Fitting a nanobody to a Mop domain-containing protein

How does a binder grip a surface where nonpolar patches, charged side chains and exposed backbone lie side by side? Covering nonpolar atoms is generally favorable, but a polar group that loses its water needs a new partner. That is the problem posed by a site of strands and loops on this target, a Mop domain-containing protein from Gammaproteobacteria.

Target sequence: MKISARNQLPGIITEITAGAVNSEVSLRLANDQVLTAIITAASVEKLDLQVGKAAYAIIKASSVMLVTGTAVTTSARNQLAGAVSQVTQGAVNSEVILDMGANISIAAIITKDSCERLELDKGQSAHALIKASCIMLAVDA

Starting nanobody (VHH) sequence: QVQLVESGGGLVQAGGSLRLSCAASGSLPSNSYVGWYRQAPGKQRELVAAILGERATYYADSVKGRFTLSRDNAKNTVYLQMNSLKPEDTAVYYCNVQQLGNYWGQGTQVTVSS

A model of the two together, with the target as the first chain:
């Protein structure tokens, strides 16, 4: 599988909640954290998603928000805990890598100003916030 | 390219145990998905159990409490311990590895006699 999205997180499907148009699909990651995606019911059928099967969460780095400190209450369905393992500063944007353990990491692209304001540095605890609707799912063919 | 070899199948009486092994040729990353499927004659292949990484597991309701997955990353091998076997567990068991590709073993026969 080759795609431009920076994040391809393998998971085991743990729950599929059917709606009329959309379905919620929950994935357990290798570190036991759970990620929820909202995709069309047609896509669930087309990809043959079933509880226990593998899927990949496909997430653009620009769709990952970061918060420091403890988890917060937000409308974003997913808050994934990690520690900053790398910060790469560009002229306008910075790329931040969170190490989530279990050989899982997630990349976020945020503005340089936000990276400085949050004082993100290697070793700092942070959460990745990701809307369920911003997650695509893929399966191996 | 990953090649998978299942072993450990055979004939066992109901109530007995078997331990299946799935050995991968080459590296099996610790964050890869390994699933065990089974297929009885005339039935569709069904997912029985799966492990992602070292601790994220799934078990089908029909095998919960009787089957246990474990993983030995140093040996690139995943084990399925099957206890309290029943005749309905009779099937060919297949190992499935997903690691930027979808790889299947050739299967190992498990036969549980009453």

All structures are computed, and every effect comes from comparing modelled interfaces rather than from measurement. Residues are numbered sequentially along each chain, not by an antibody scheme. Each mutant is built on the running best, initially the starting nanobody, and compared with it. Changes are always in the binder, and target residues are marked as such.

What does S30G do in CDR1? Predicted affinity stays about the same. Serine only grazes target N103, as does glycine, so the side chain appears to contribute little here.

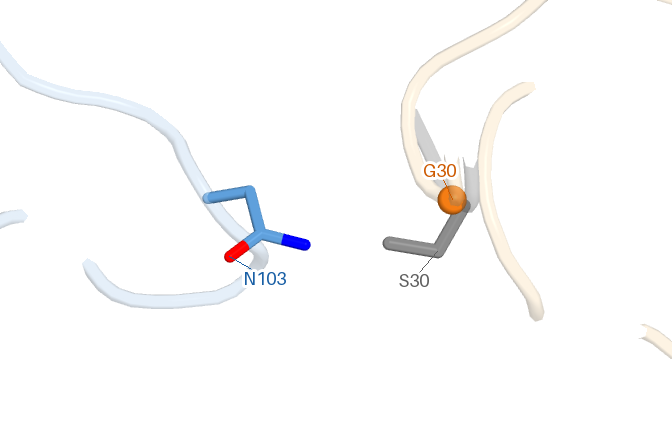
S30G beside target N103, with the old side chain gray, the new one orange and target residues blue, as in all close-ups. Dashes in these pictures mark polar contacts in a single prediction; the discussion ignores those that don't recur across predictions.

How does R55T fare in CDR2? It leaves predicted binding essentially unchanged. Arginine forms a salt bridge with target D32 and a hydrogen bond to the backbone of target N31. Threonine instead hydrogen-bonds to target D32, while binder L100 gains contact with target Y56, which may offset the loss.

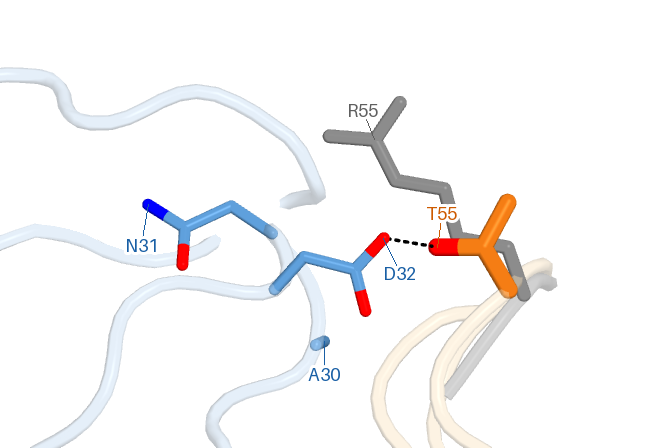
R55T with target A30, N31 and D32.

What follows from Q98R in CDR3? Predicted affinity hardly moves. Glutamine has only marginal contacts, whereas arginine rests against target A54 and engages target D140 through a salt bridge and a bond to its backbone. The cost of stripping water from the charges may cancel the gain.

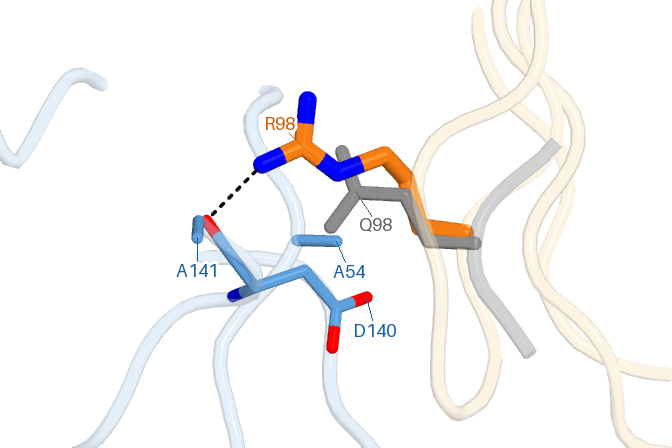
Q98R with target A54, D140 and A141.

And Q99R, one position along? This too is predicted to be neutral. Both residues merely brush target Y56 and D140, so the added charge finds no firm partner.

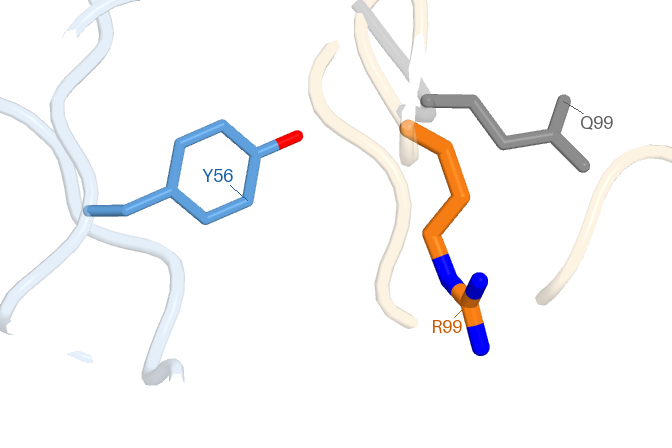
Q99R with target Y56.

Does S30K alter the picture in CDR1? Predicted affinity holds level. Lysine stays at the fringe of target N103, just as serine and glycine do. The starting nanobody remains the running best.

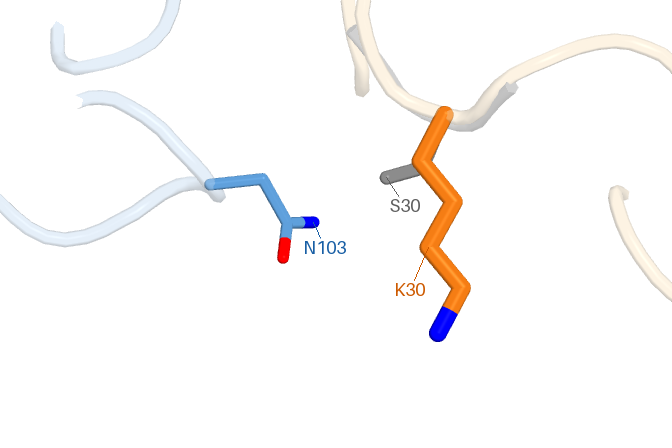
S30K with target N103.

What happens with Y58M in CDR2? Predicted affinity decreases sharply. Tyrosine lies against target V51 and G52, and its flat ring may cover that stretch better than a flexible chain can. The mutant cannot be placed reliably on the target, so its contacts are unknown.

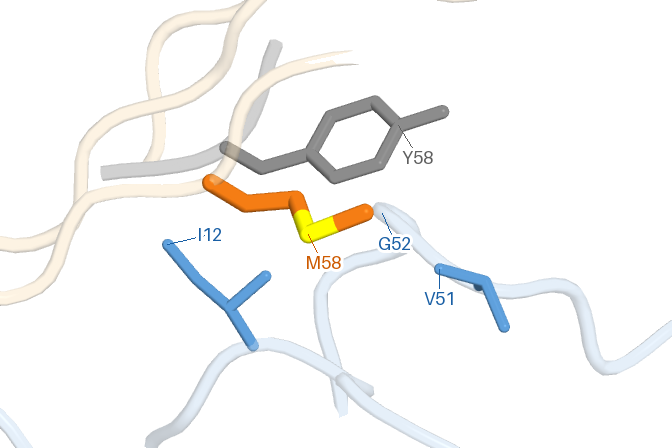
Y58M with target I12, V51 and G52.

What does A56V do in the same loop? It is predicted to strengthen binding, and the mutant becomes the running best. Alanine meets only target R28, while valine also reaches target A30 and D32. Its two extra methyl groups seem to fill spare room, outweighing the loss of a hydrogen bond from the binder's T57 backbone to target R28.

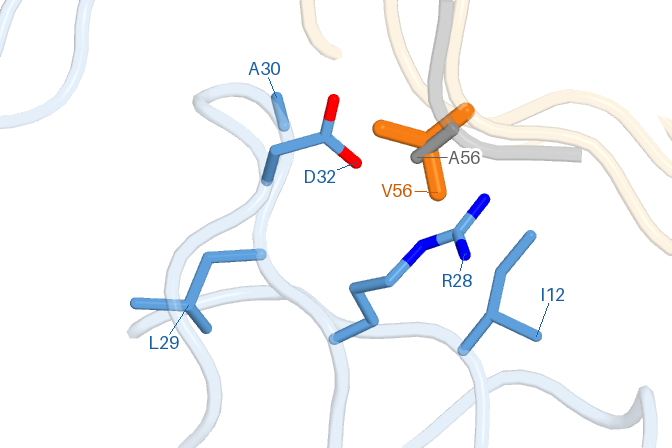
A56V with target I12, R28, L29, A30 and D32.

How does CDR2 respond to G53L? A large decrease in predicted affinity follows. Glycine only skims target A30, and the mutant has no dependable binding mode to inspect. The loop may need glycine's backbone freedom or lack space for leucine, so a residue with little contact is not necessarily free to change.

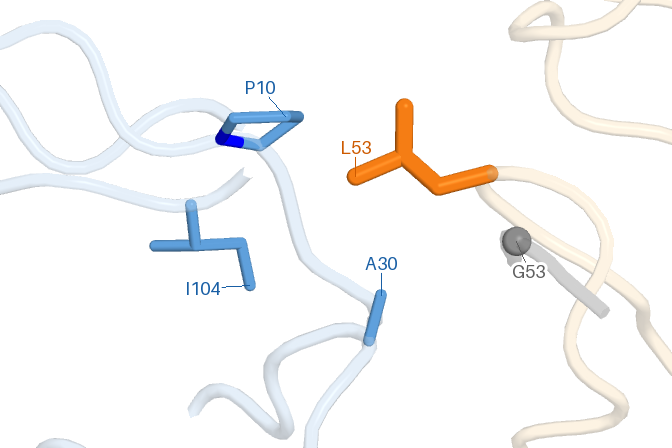
G53L with target P10, A30 and I104.

What comes of N31F + L100V, in CDR1 and CDR3? The pair is predicted to weaken binding. Binder N31 lightly touches target P10, A102 and N103, but phenylalanine finds no lasting contact. Binder L100 leans on target Y56 and bonds to it through its own backbone, whereas valine only grazes target D140.

Although binder Q99 now meets target Y56, binder L52 loses target P10 and binder G101 loses its backbone bond to target D140. The interface seems to loosen, and neither change can be blamed alone.

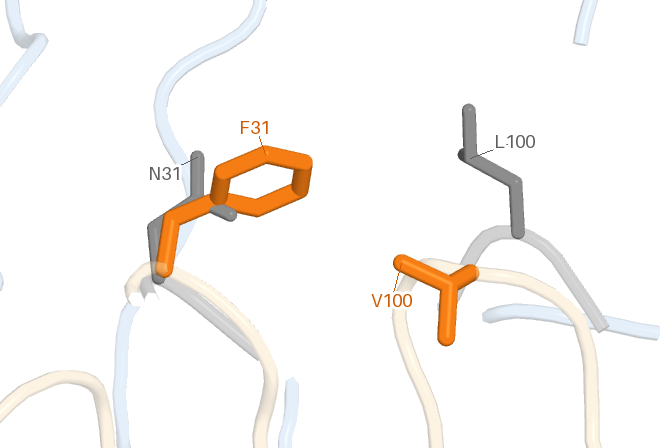
N31F + L100V, with the old binder laid onto the new pose and no target residue close enough to draw.

What is the effect of Y33R in CDR1? It is predicted to weaken binding greatly. Tyrosine sits against target I12, K53 and A54 and hydrogen-bonds to the backbone of target G52. No trustworthy pose emerges with arginine, which plausibly fits this patch poorly and brings positive charge near target K53.

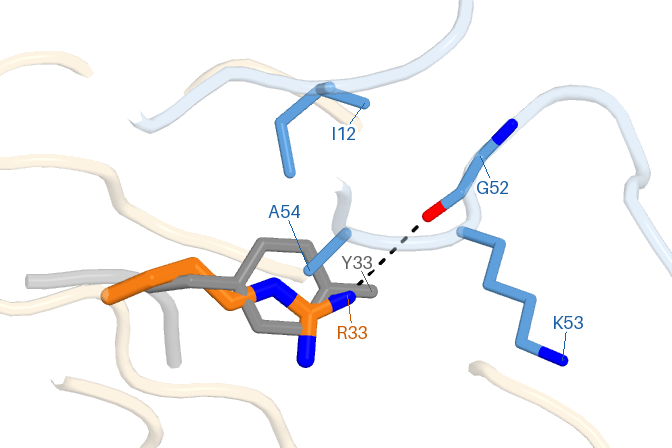
Y33R with target I12, G52, K53 and A54.

How does L52W fare in CDR2? Predicted affinity decreases steeply. Leucine nestles among target P10, G11, I12, L29 and A30. Tryptophan is also hydrophobic but probably too bulky for that space, though the mutant's placement is too uncertain to confirm it.

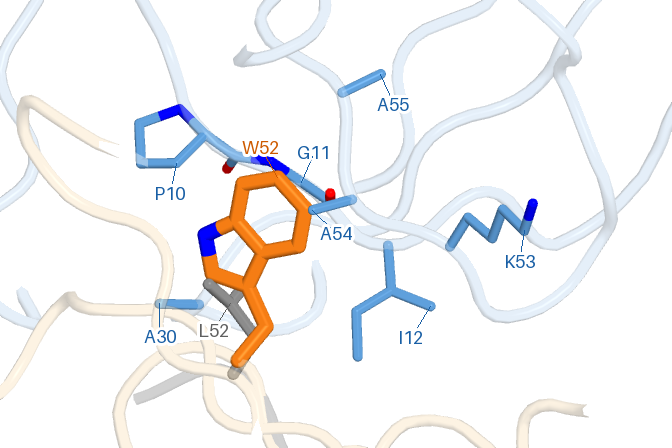
L52W laid onto the earlier design's pose, with target P10, G11, I12, A30, K53, A54 and A55.

What about Y58L? Predicted affinity decreases. Leucine keeps tyrosine's contacts with target V51 and G52 and adds target I12 and T14. Elsewhere, however, framework L47 loses target K53, and the backbones of binder L100 and G101 lose their bonds to target Y56 and D140. Replacing the ring may shift the whole nanobody, at a cost greater than the local gain.

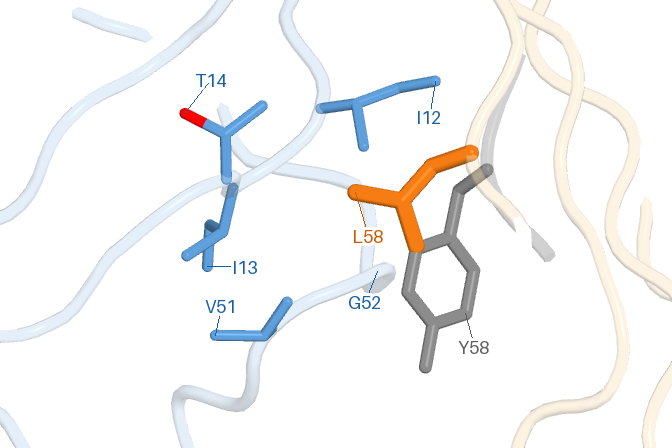
Y58L with target I12, I13, T14, V51 and G52.

What does L100M do in CDR3? Predicted binding is much the same. Methionine preserves leucine's packing and backbone hydrogen bond with target Y56 and also reaches target M1. That added touch apparently counts for little, and the running best still carries only A56V.

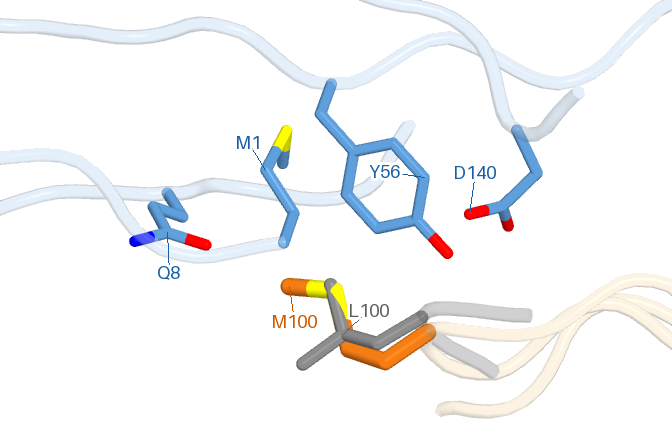
L100M with target M1, Q8, Y56 and D140.

And L100F at the same position? Predicted affinity increases, and the change joins A56V in the running best. Phenylalanine retains both interactions with target Y56 and adds contact with target Q8. A rigid aromatic ring may cover the surface around that tyrosine better than leucine or methionine does.

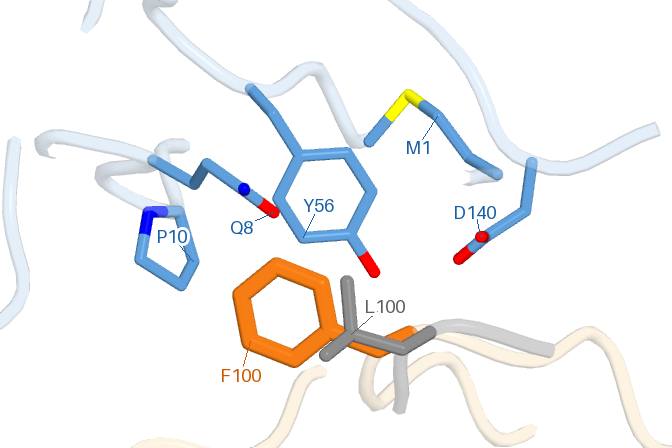
L100F with target M1, Q8, P10, Y56 and D140.

How does N31L + E54D, in CDR1 and CDR2, compare? There is no appreciable shift in predicted affinity. In the running best, binder N31 hydrogen-bonds to the backbone of target N103. Leucine trades that bond for packing against target P10, N103 and I104. Neither acidic residue at binder position 54 holds a steady contact.

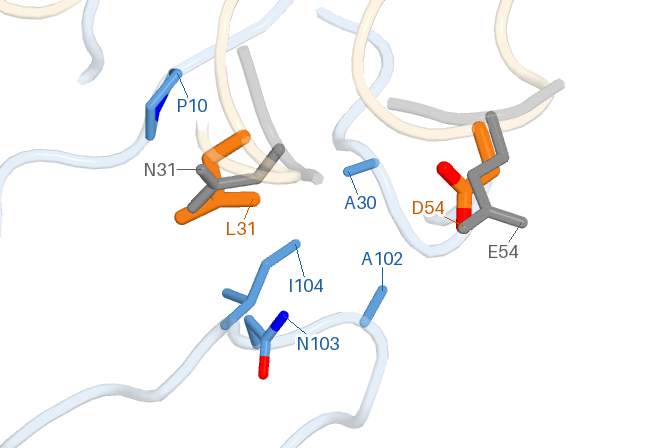
N31L + E54D with target P10, A30, A102, N103 and I104.

What does N31L do by itself? Predicted affinity again stays level, so the change is not kept here. Leucine gives up the hydrogen bond and lies against target P10 and N103, while the backbone of binder F100 gains a bond to target D140. The exchange appears roughly even.

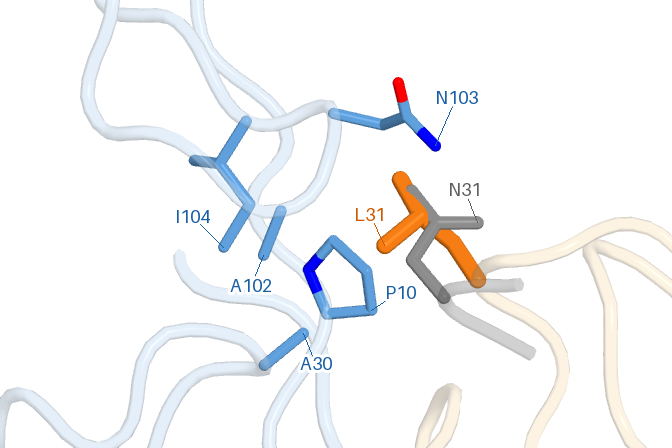
N31L with target P10, A30, A102, N103 and I104.

What results from N31L + N102Q, in CDR1 and CDR3? The pair is predicted to strengthen binding, and both changes enter the running best. Leucine replaces the hydrogen bond to target N103 with packing. At binder position 102, glutamine keeps asparagine's bond to the backbone of target A141 but no longer rests on target D140.

Because N31L alone is neutral, N102Q seems to make the difference, at least alongside the leucine. The contacts do not explain why.

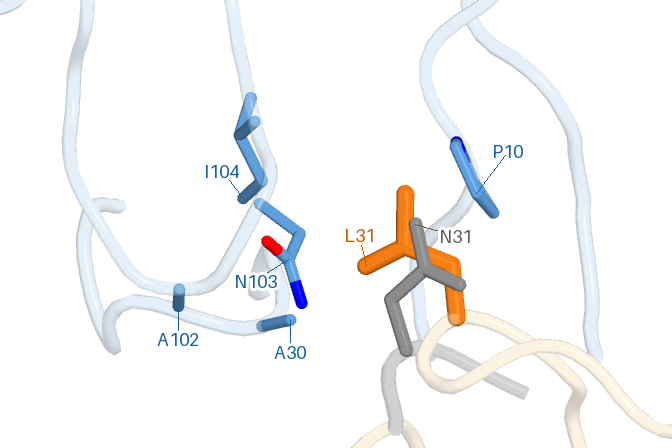
The N31L change of this pair, with target P10, A30, A102, N103 and I104.

What happens with Y58K + G101S, in CDR2 and CDR3? Predicted affinity decreases greatly, and the pair is dropped. Tyrosine covers target V51 and G52, and glycine's backbone bonds to target D140, but the mutant yields no credible pose for comparison. Losing the ring is a likely cause, given the other replacements of binder Y58, yet serine may contribute too.

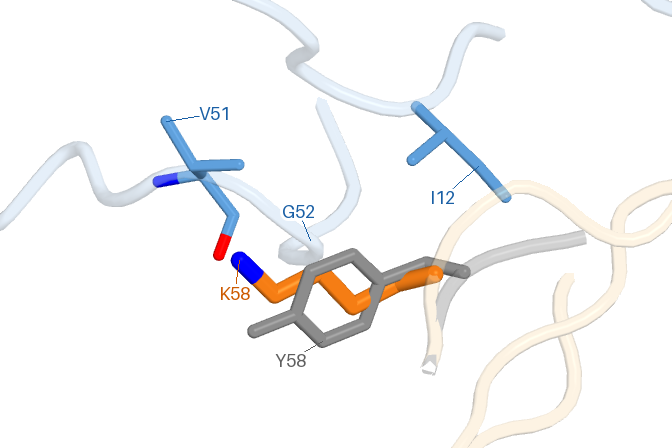
Y58K, with the mutant laid onto the earlier design's pose, beside target I12, V51 and G52.

The best design overall is A56V + L100F + N31L + N102Q. It is predicted to bind far more strongly than the starting nanobody, although confidence in its modelled interface is only moderate.

Final sequence: QVQLVESGGGLVQAGGSLRLSCAASGSLPSLSYVGWYRQAPGKQRELVAAILGERVTYYADSVKGRFTLSRDNAKNTVYLQMNSLKPEDTAVYYCNVQQFGQYWGQGTQVTVSS

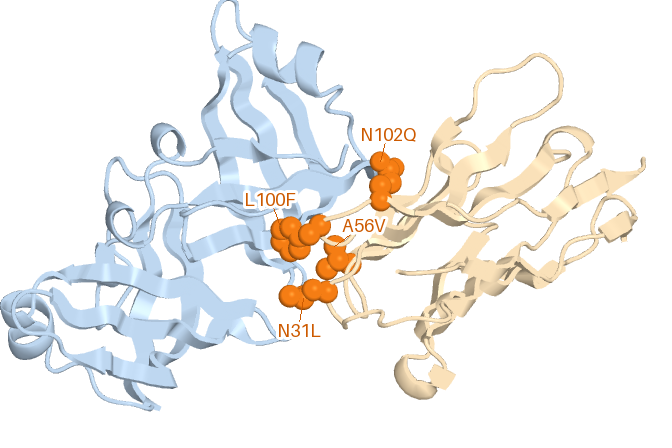
The whole final complex, with the target pale blue, the binder pale orange and the side chains that differ from the start as orange spheres.

What, then, does this target want from a binder? The predictions favor a closely fitted, largely nonpolar center. Binder Y33 covers target I12, K53 and A54 and bonds to the nearby backbone, binder L52 fills the space around target P10 and L29, and binder Y58 lies on target V51 and G52, with framework L47 alongside. Binder position 53 is best left as glycine.

Around that center, the predictions favor modest additions of bulk: valine at binder position 56 beside target R28, A30 and D32, and phenylalanine at binder position 100 against target Q8 and Y56. They also favor binder L31 paired with Q102, and a CDR3 that keeps its hydrogen bonds to target Y56, D140 and A141.

The changes to avoid are replacing either central tyrosine and crowding binder positions 52 or 53. Extra positive charge at binder positions 30, 98 or 99 brings no predicted benefit, and the salt bridge from binder R55 appears dispensable. At this site, modelled affinity seems to respond more to fit than to added charge pairs.